Designing a nanobody against a Chloroflexota DUF503 domain-containing protein

A lone arginine stands out among the mostly small or hydrophobic side chains on one strand surface of this DUF503 domain-containing protein from Chloroflexota. Every structure and binding outcome here is computed, and none is measured.

Target sequence: MVLGLLRIRLRFVAHSRKEKRALVKSVVERLRHRYNAAVSEAGDLDALDLTTIAIACLSSESAHADAQLQEIAGAVEGWRLDAEVIDIETELISV

Starting nanobody: DVQLQASGGGSVQAGGSLRLSCVASQNISNFLLLGWYRQVPGSQRERVALIVDEFLFYAGSVEGRFTISRDNAKNSIYLQMNNLKPEDSAVYYCRAIGDGSYWGQGTQVTVSS

Numbering runs sequentially along each chain, without an antibody scheme. Mutations always belong to the binder, and each trial modifies the parent, the best design so far.

At the start, binder Leu32 in CDR1 covers target Ala38, Ala54, Ile55 and Ala56, while binder Arg95 in CDR3 forms a salt bridge with target Glu91.

Problem 1. Do Phe57Tyr in CDR2 and Ser101Asn in CDR3 undermine the parent's predicted binding?

Solution. No, they build on it, and this becomes the parent. Phe57 lay against target Leu58 and Val95; the more polar tyrosine meets target Met1 in a shifted pose. Position 101 trades a glancing contact with target Arg7 for one with Ile93, and binder Leu33 moves from target Leu5 to Leu3 and Val95. Neither mutation can be credited alone.

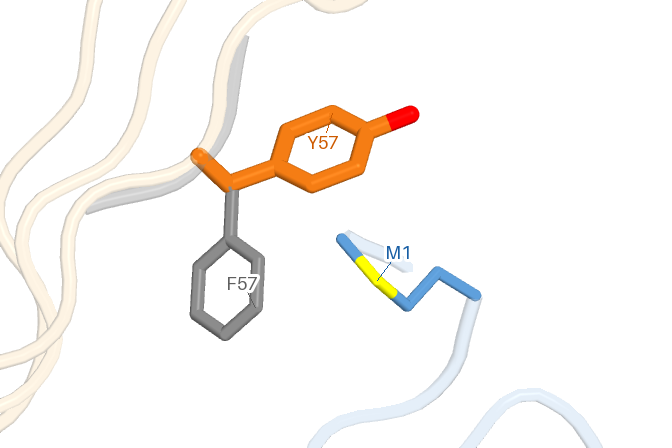
Phe57Tyr beside target Met1, with the old side chain gray, the new one orange and target residues blue. Throughout, dashed lines are the polar contacts of just the one model drawn; the discussion ignores those that don't recur across predictions.

Problem 2. Do Leu33Thr in CDR1 and Tyr57Ile in CDR2 make a better or a worse binder?

Solution. A far worse one, by prediction, with no reliable placement. Leu33 rested on target Leu3 and Val95, and Tyr57 on target Met1. Shorter, branched replacements may cover these hydrophobic residues poorly.

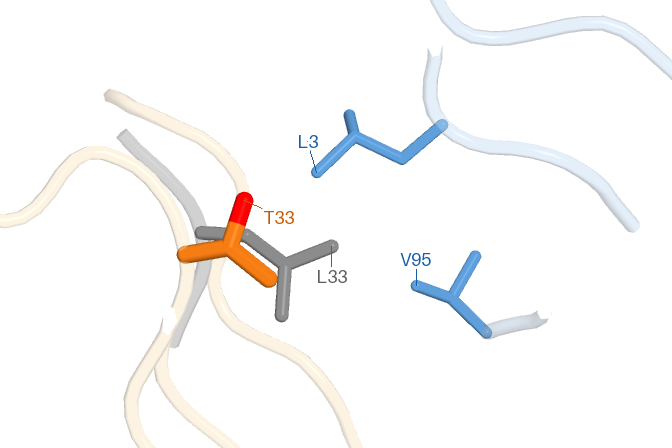
Leu33Thr with target Leu3 and Val95.

Problem 3. Do Arg95Tyr and Gly100Trp in CDR3 weaken binding?

Solution. Yes, predicted binding is far weaker and the pose uncertain. In this parent, Arg95 hydrogen-bonds to the backbone of target Ser94, and Gly100 grazes target Arg7. Tyrosine may not reproduce that bond, and tryptophan may crowd the loop.

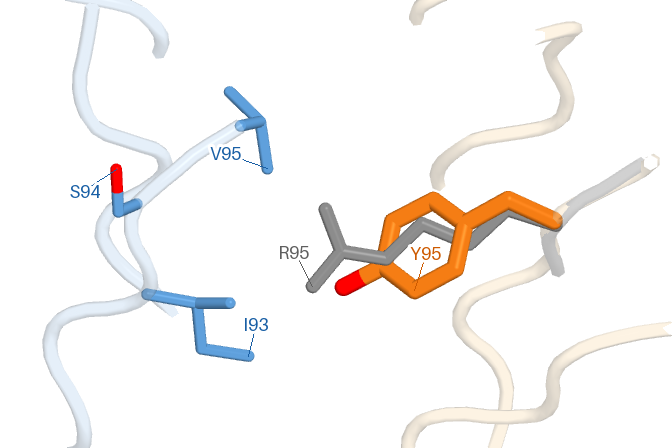
Arg95Tyr with target Ile93, Ser94 and Val95.

Problem 4. Do Leu33His in CDR1, with Ile97Thr and Asp99Leu in CDR3, undermine what the parent does well?

Solution. Yes, severely in the model, which finds no convincing complex. Leu33 covered target Leu3 and Val95, and Ile97 covered target Leu3 and Ile93, so polar replacements plausibly weaken this packing. Asp99 made a backbone hydrogen bond to target Arg7, whose positive charge leucine cannot complement.

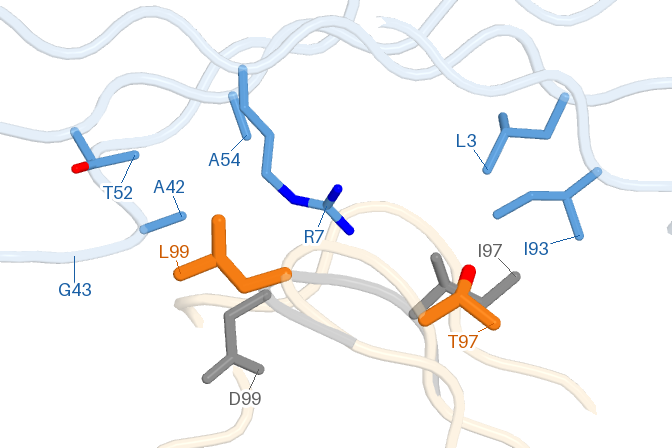
Ile97Thr and Asp99Leu with target Leu3, Arg7 and Ile93.

Problem 5. Is the binder better or worse with Leu33Glu in CDR1 and Asp53Glu in CDR2?

Solution. It is predicted to be worse, and it docks differently. Position 33 leaves target Leu3 and Val95 to hydrogen-bond with Ser26, while position 53 leaves target Ala38 for Lys25 and Glu29. Burying a charge against the original hydrophobic patch would be costly, which may explain the move.

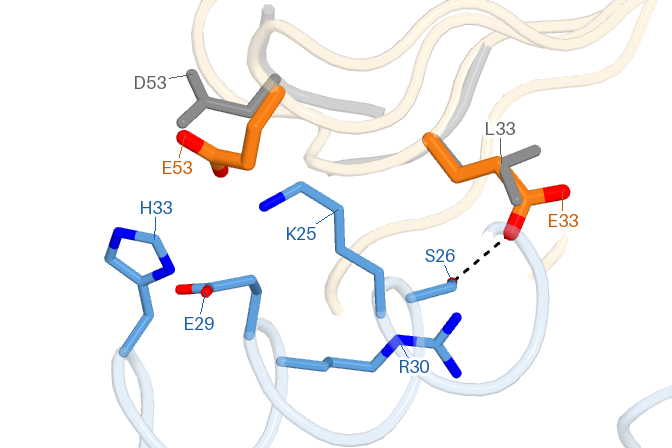
Asp53Glu and Leu33Glu with target Lys25, Ser26 and Glu29.

Problem 6. Do Ile97Leu and Gly98Val in CDR3 make a weaker binder?

Solution. Yes, the prediction is weaker. Position 97 keeps target Ile93 but loses Leu3, while position 98 retains its backbone hydrogen bond to target Arg7. Binder Asn30 gains hydrogen bonds to target Ser40 and Glu41, yet these apparently do not offset the altered packing or added bulk.

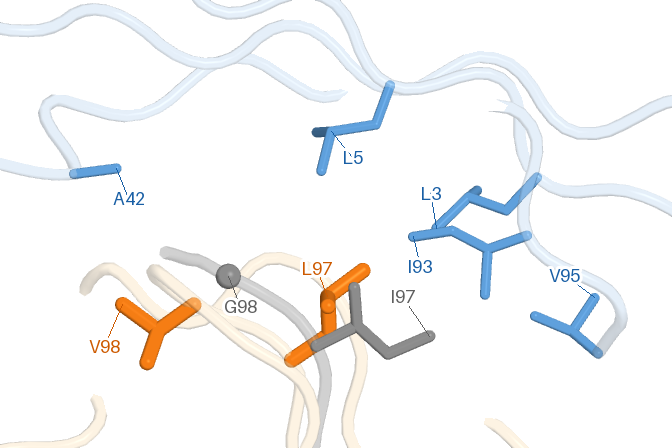
Ile97Leu and Gly98Val with target Leu3, Ala42 and Ile93.

Problem 7. Do Asn30Gly in CDR1, Tyr57Phe in CDR2 and Ile97Phe in CDR3 undercut the parent?

Solution. No, they improve its predicted binding, and all are carried forward. The pose shifts: Phe57 returns from target Met1 to Leu58 and Val95, and position 97 moves from target Leu3 and Ile93 onto Leu5. Position 30 still only skims the area around target Ser40. Binder Leu33 regains target Leu5, binder Leu50 reaches target Ile93, and framework Arg47 recovers its hydrogen bond to the backbone of target Ser94. A broad ring at 97 may suit this surface, though its contribution is not isolated.

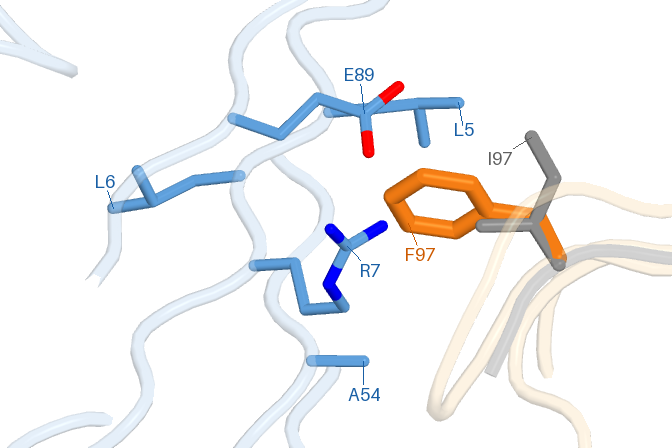
Ile97Phe with target Leu5, Leu6 and Arg7.

Problem 8. Do Leu32Asn in CDR1 and Gly100Ala in CDR3 make the binder better or worse?

Solution. Much worse in the prediction, with no dependable pose. Leu32 covered the nonpolar patch of target Ala38, Ala54, Ile55 and Ala56, where an amide would probably find few partners. Gly100 only brushed target Arg7, but its flexibility could also matter.

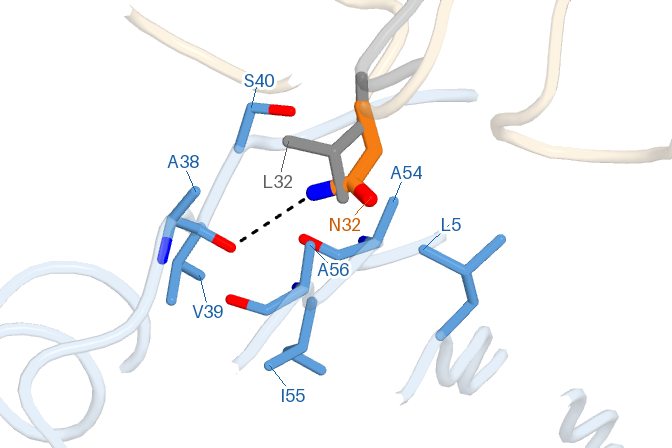
Leu32Asn with target Ala38, Ala54, Ile55 and Ala56.

Problem 9. Is binding weaker with Leu50Tyr and Phe57Leu in CDR2?

Solution. Yes, it is predicted to be much weaker, and the binder cannot be placed reliably. Tyrosine may be too large where Leu50 met target Ile93, and leucine may not replace the ring that spanned target Leu58 and Val95.

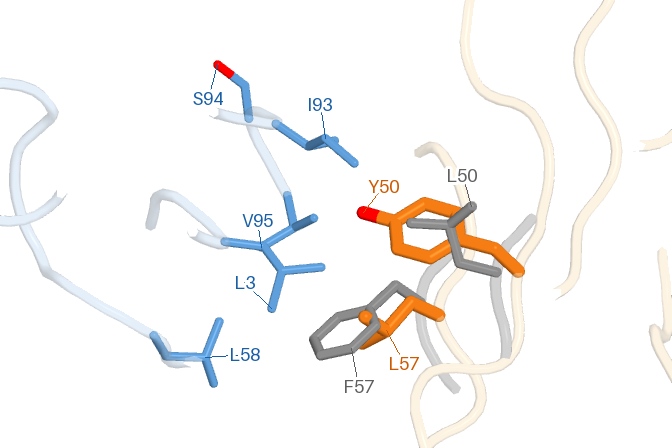
Leu50Tyr and Phe57Leu with target Leu58, Ile93 and Val95.

Problem 10. Do Leu50Val in CDR2 and Gly100Glu in CDR3 undermine the parent?

Solution. Yes, predicted binding falls sharply and no trustworthy pose emerges. Valine may fall short of target Ile93, which Leu50 reached. Glutamate might seem a good partner for target Arg7, but the loop may need glycine at 100.

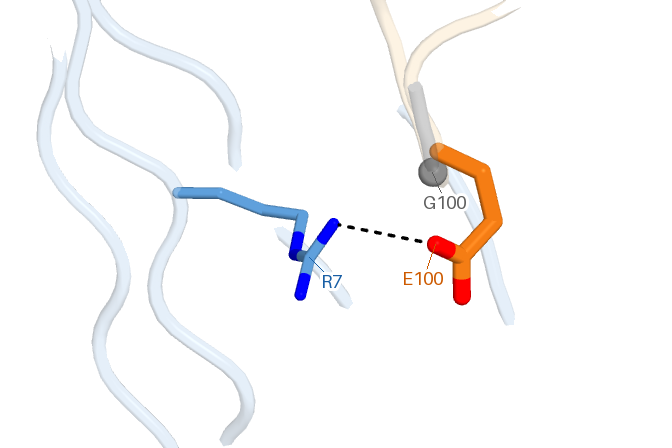
Gly100Glu with target Arg7.

Problem 11. Do Leu33Trp in CDR1 and Phe97Leu in CDR3 give a better or a worse binder?

Solution. A far worse one is predicted, in another pose. Both original residues pressed on target Leu5. Trp33 instead lies against target Leu23, Leu81 and Asp82 and hydrogen-bonds to Ser26, while Leu97 hardly reaches target Arg80, Leu81 and Asp82. The fit around Leu5 seems to need shape as well as hydrophobicity.

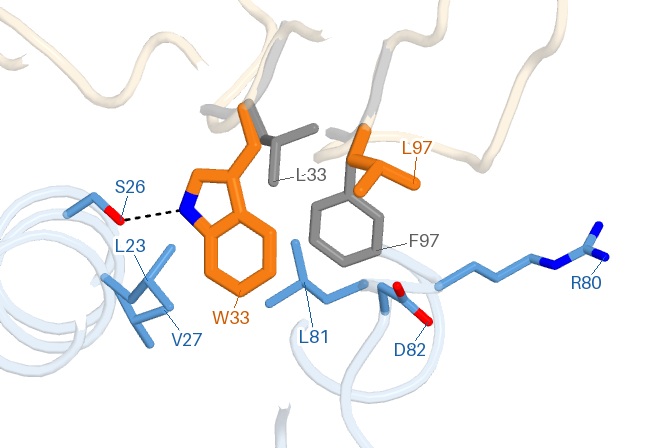
Leu33Trp and Phe97Leu with target Leu23, Ser26, Leu81 and Asp82.

Problem 12. Do Gly98Ser and Asn101Ala in CDR3 weaken the binder?

Solution. Yes, greatly, according to the model. Position 98 stays lightly in touch with target Arg7, Ala42 and Ala54 but loses Thr52. Position 101 loses its faint contact with target Glu89, and binder Asp99 comes off target Ala42. These modest changes do not fully explain so large a drop.

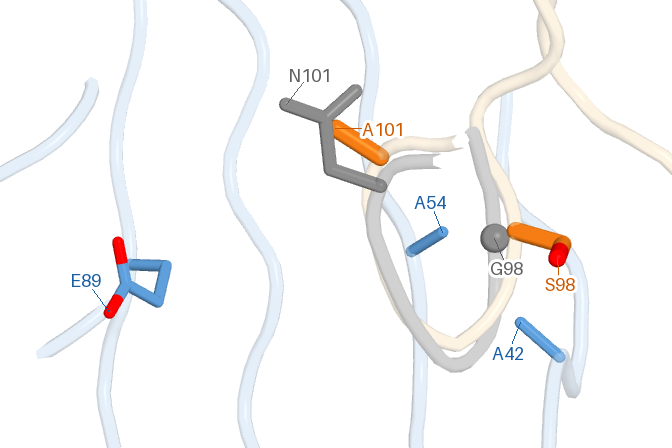
Gly98Ser and Asn101Ala with target Ala42, Ala54 and Glu89.

Problem 13. Do Leu34Thr in CDR1 and Glu54Gly in CDR2 erode what the parent does well?

Solution. No, they add to its predicted binding, and this becomes the parent. Neither position touches the target steadily, before or after, so the contacts offer no explanation. An indirect effect on loop shape is possible.

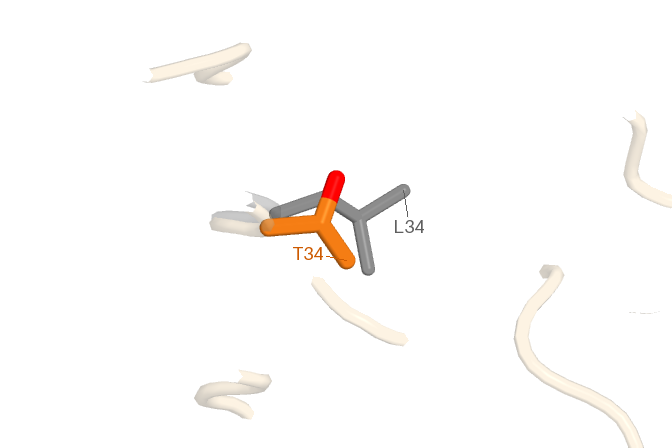
Leu34Thr, with no target residue close enough to draw.

Problem 14. Is the binder better or worse with Thr34Leu in CDR1 and Phe97Leu in CDR3?

Solution. Far worse by prediction, with its placement unresolved. Thr34 had no steady target contact, whereas Phe97 in this parent lies across target Leu5, Leu6 and Arg7. Earlier parents tolerated Leu34, so losing the ring is the likelier cause.

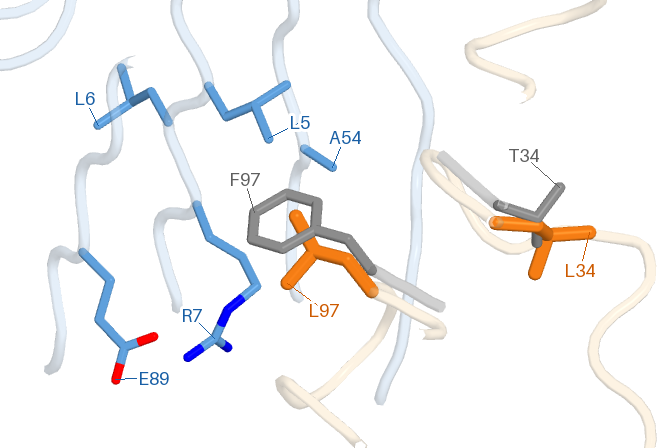
Phe97Leu and Thr34Leu with target Leu5, Leu6 and Arg7.

Problem 15. Do Leu50Met in CDR2, with Phe97Asp and Asp99Val in CDR3, make binding weaker?

Solution. Yes, far weaker in the model. Met50 keeps target Ile93, and position 99 moves from target Ala42 to Gly43 and Thr52. Asp97 forms a salt bridge with target Arg7, but gives up the ring's packing and sits near the like-charged target Glu91. Those costs probably outweigh the new ion pair.

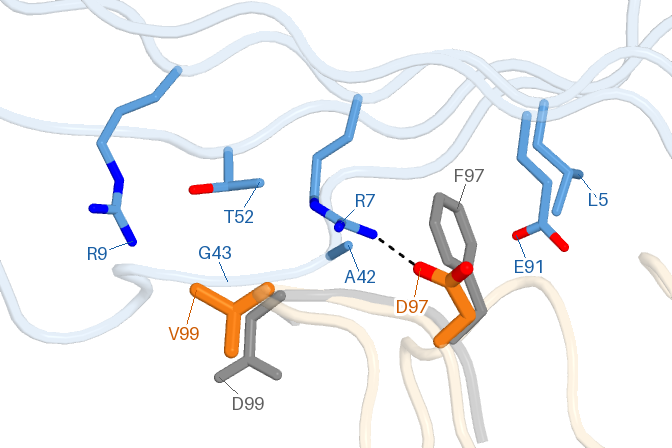
Asp99Val and Phe97Asp with target Arg7, Gly43, Thr52 and Glu91.

Problem 16. Do Leu32Val in CDR1, Phe57Ile in CDR2 and Gly98Met in CDR3 undermine the parent?

Solution. Yes, predicted binding suffers heavily, and no credible pose is found. Valine shortens the reach toward target Ala38, Ala54, Ile55 and Ala56, and isoleucine removes the ring from target Leu58 and Val95. Methionine may crowd the spot where Gly98 skimmed target Arg7 and Ala42.

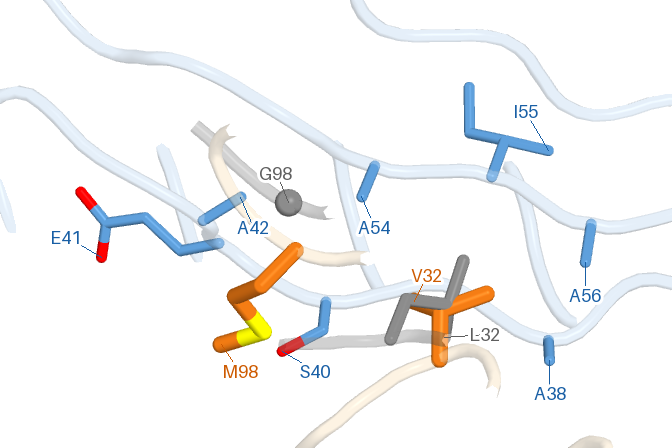
Leu32Val and Gly98Met with target Ala38, Ala42, Ala54 and Ala56.

The best design overall comes from trial 13. It carries Asn30Gly, Leu34Thr, Glu54Gly, Ile97Phe and Ser101Asn, and is predicted to bind far better than the start, with a confidently modelled interface.

Final nanobody: DVQLQASGGGSVQAGGSLRLSCVASQNISGFLLTGWYRQVPGSQRERVALIVDGFLFYAGSVEGRFTISRDNAKNSIYLQMNNLKPEDSAVYYCRAFGDGNYWGQGTQVTVSS

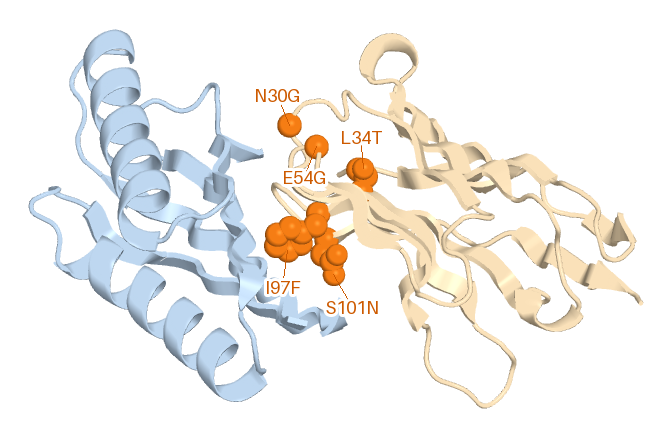
The final complex, with the target pale blue, the binder pale orange and side chains that differ from the start as orange spheres.

The predictions favor well-fitted hydrophobic side chains across the target's strands, although paired and triple mutations leave each individual preference an inference. Binder Leu32 covers the patch around target Ala54 and Ala56, Leu33 meets target Leu5, Leu50 meets target Ile93, and Val52 meets target Leu3. Aromatic rings suit binder position 57, here against target Leu58 and Val95, and position 97, across target Leu5, Leu6 and Arg7. Binder Arg47 and Arg95 supply polar anchors to the target's Ser94 backbone and Glu91.

The predictions also favor keeping glycine at binder positions 98 and 100. They argue against polar or charged groups at the hydrophobic contacts, against shrinking or enlarging the binder's contacting leucines, and against trading the ring at 97 for a salt bridge to target Arg7.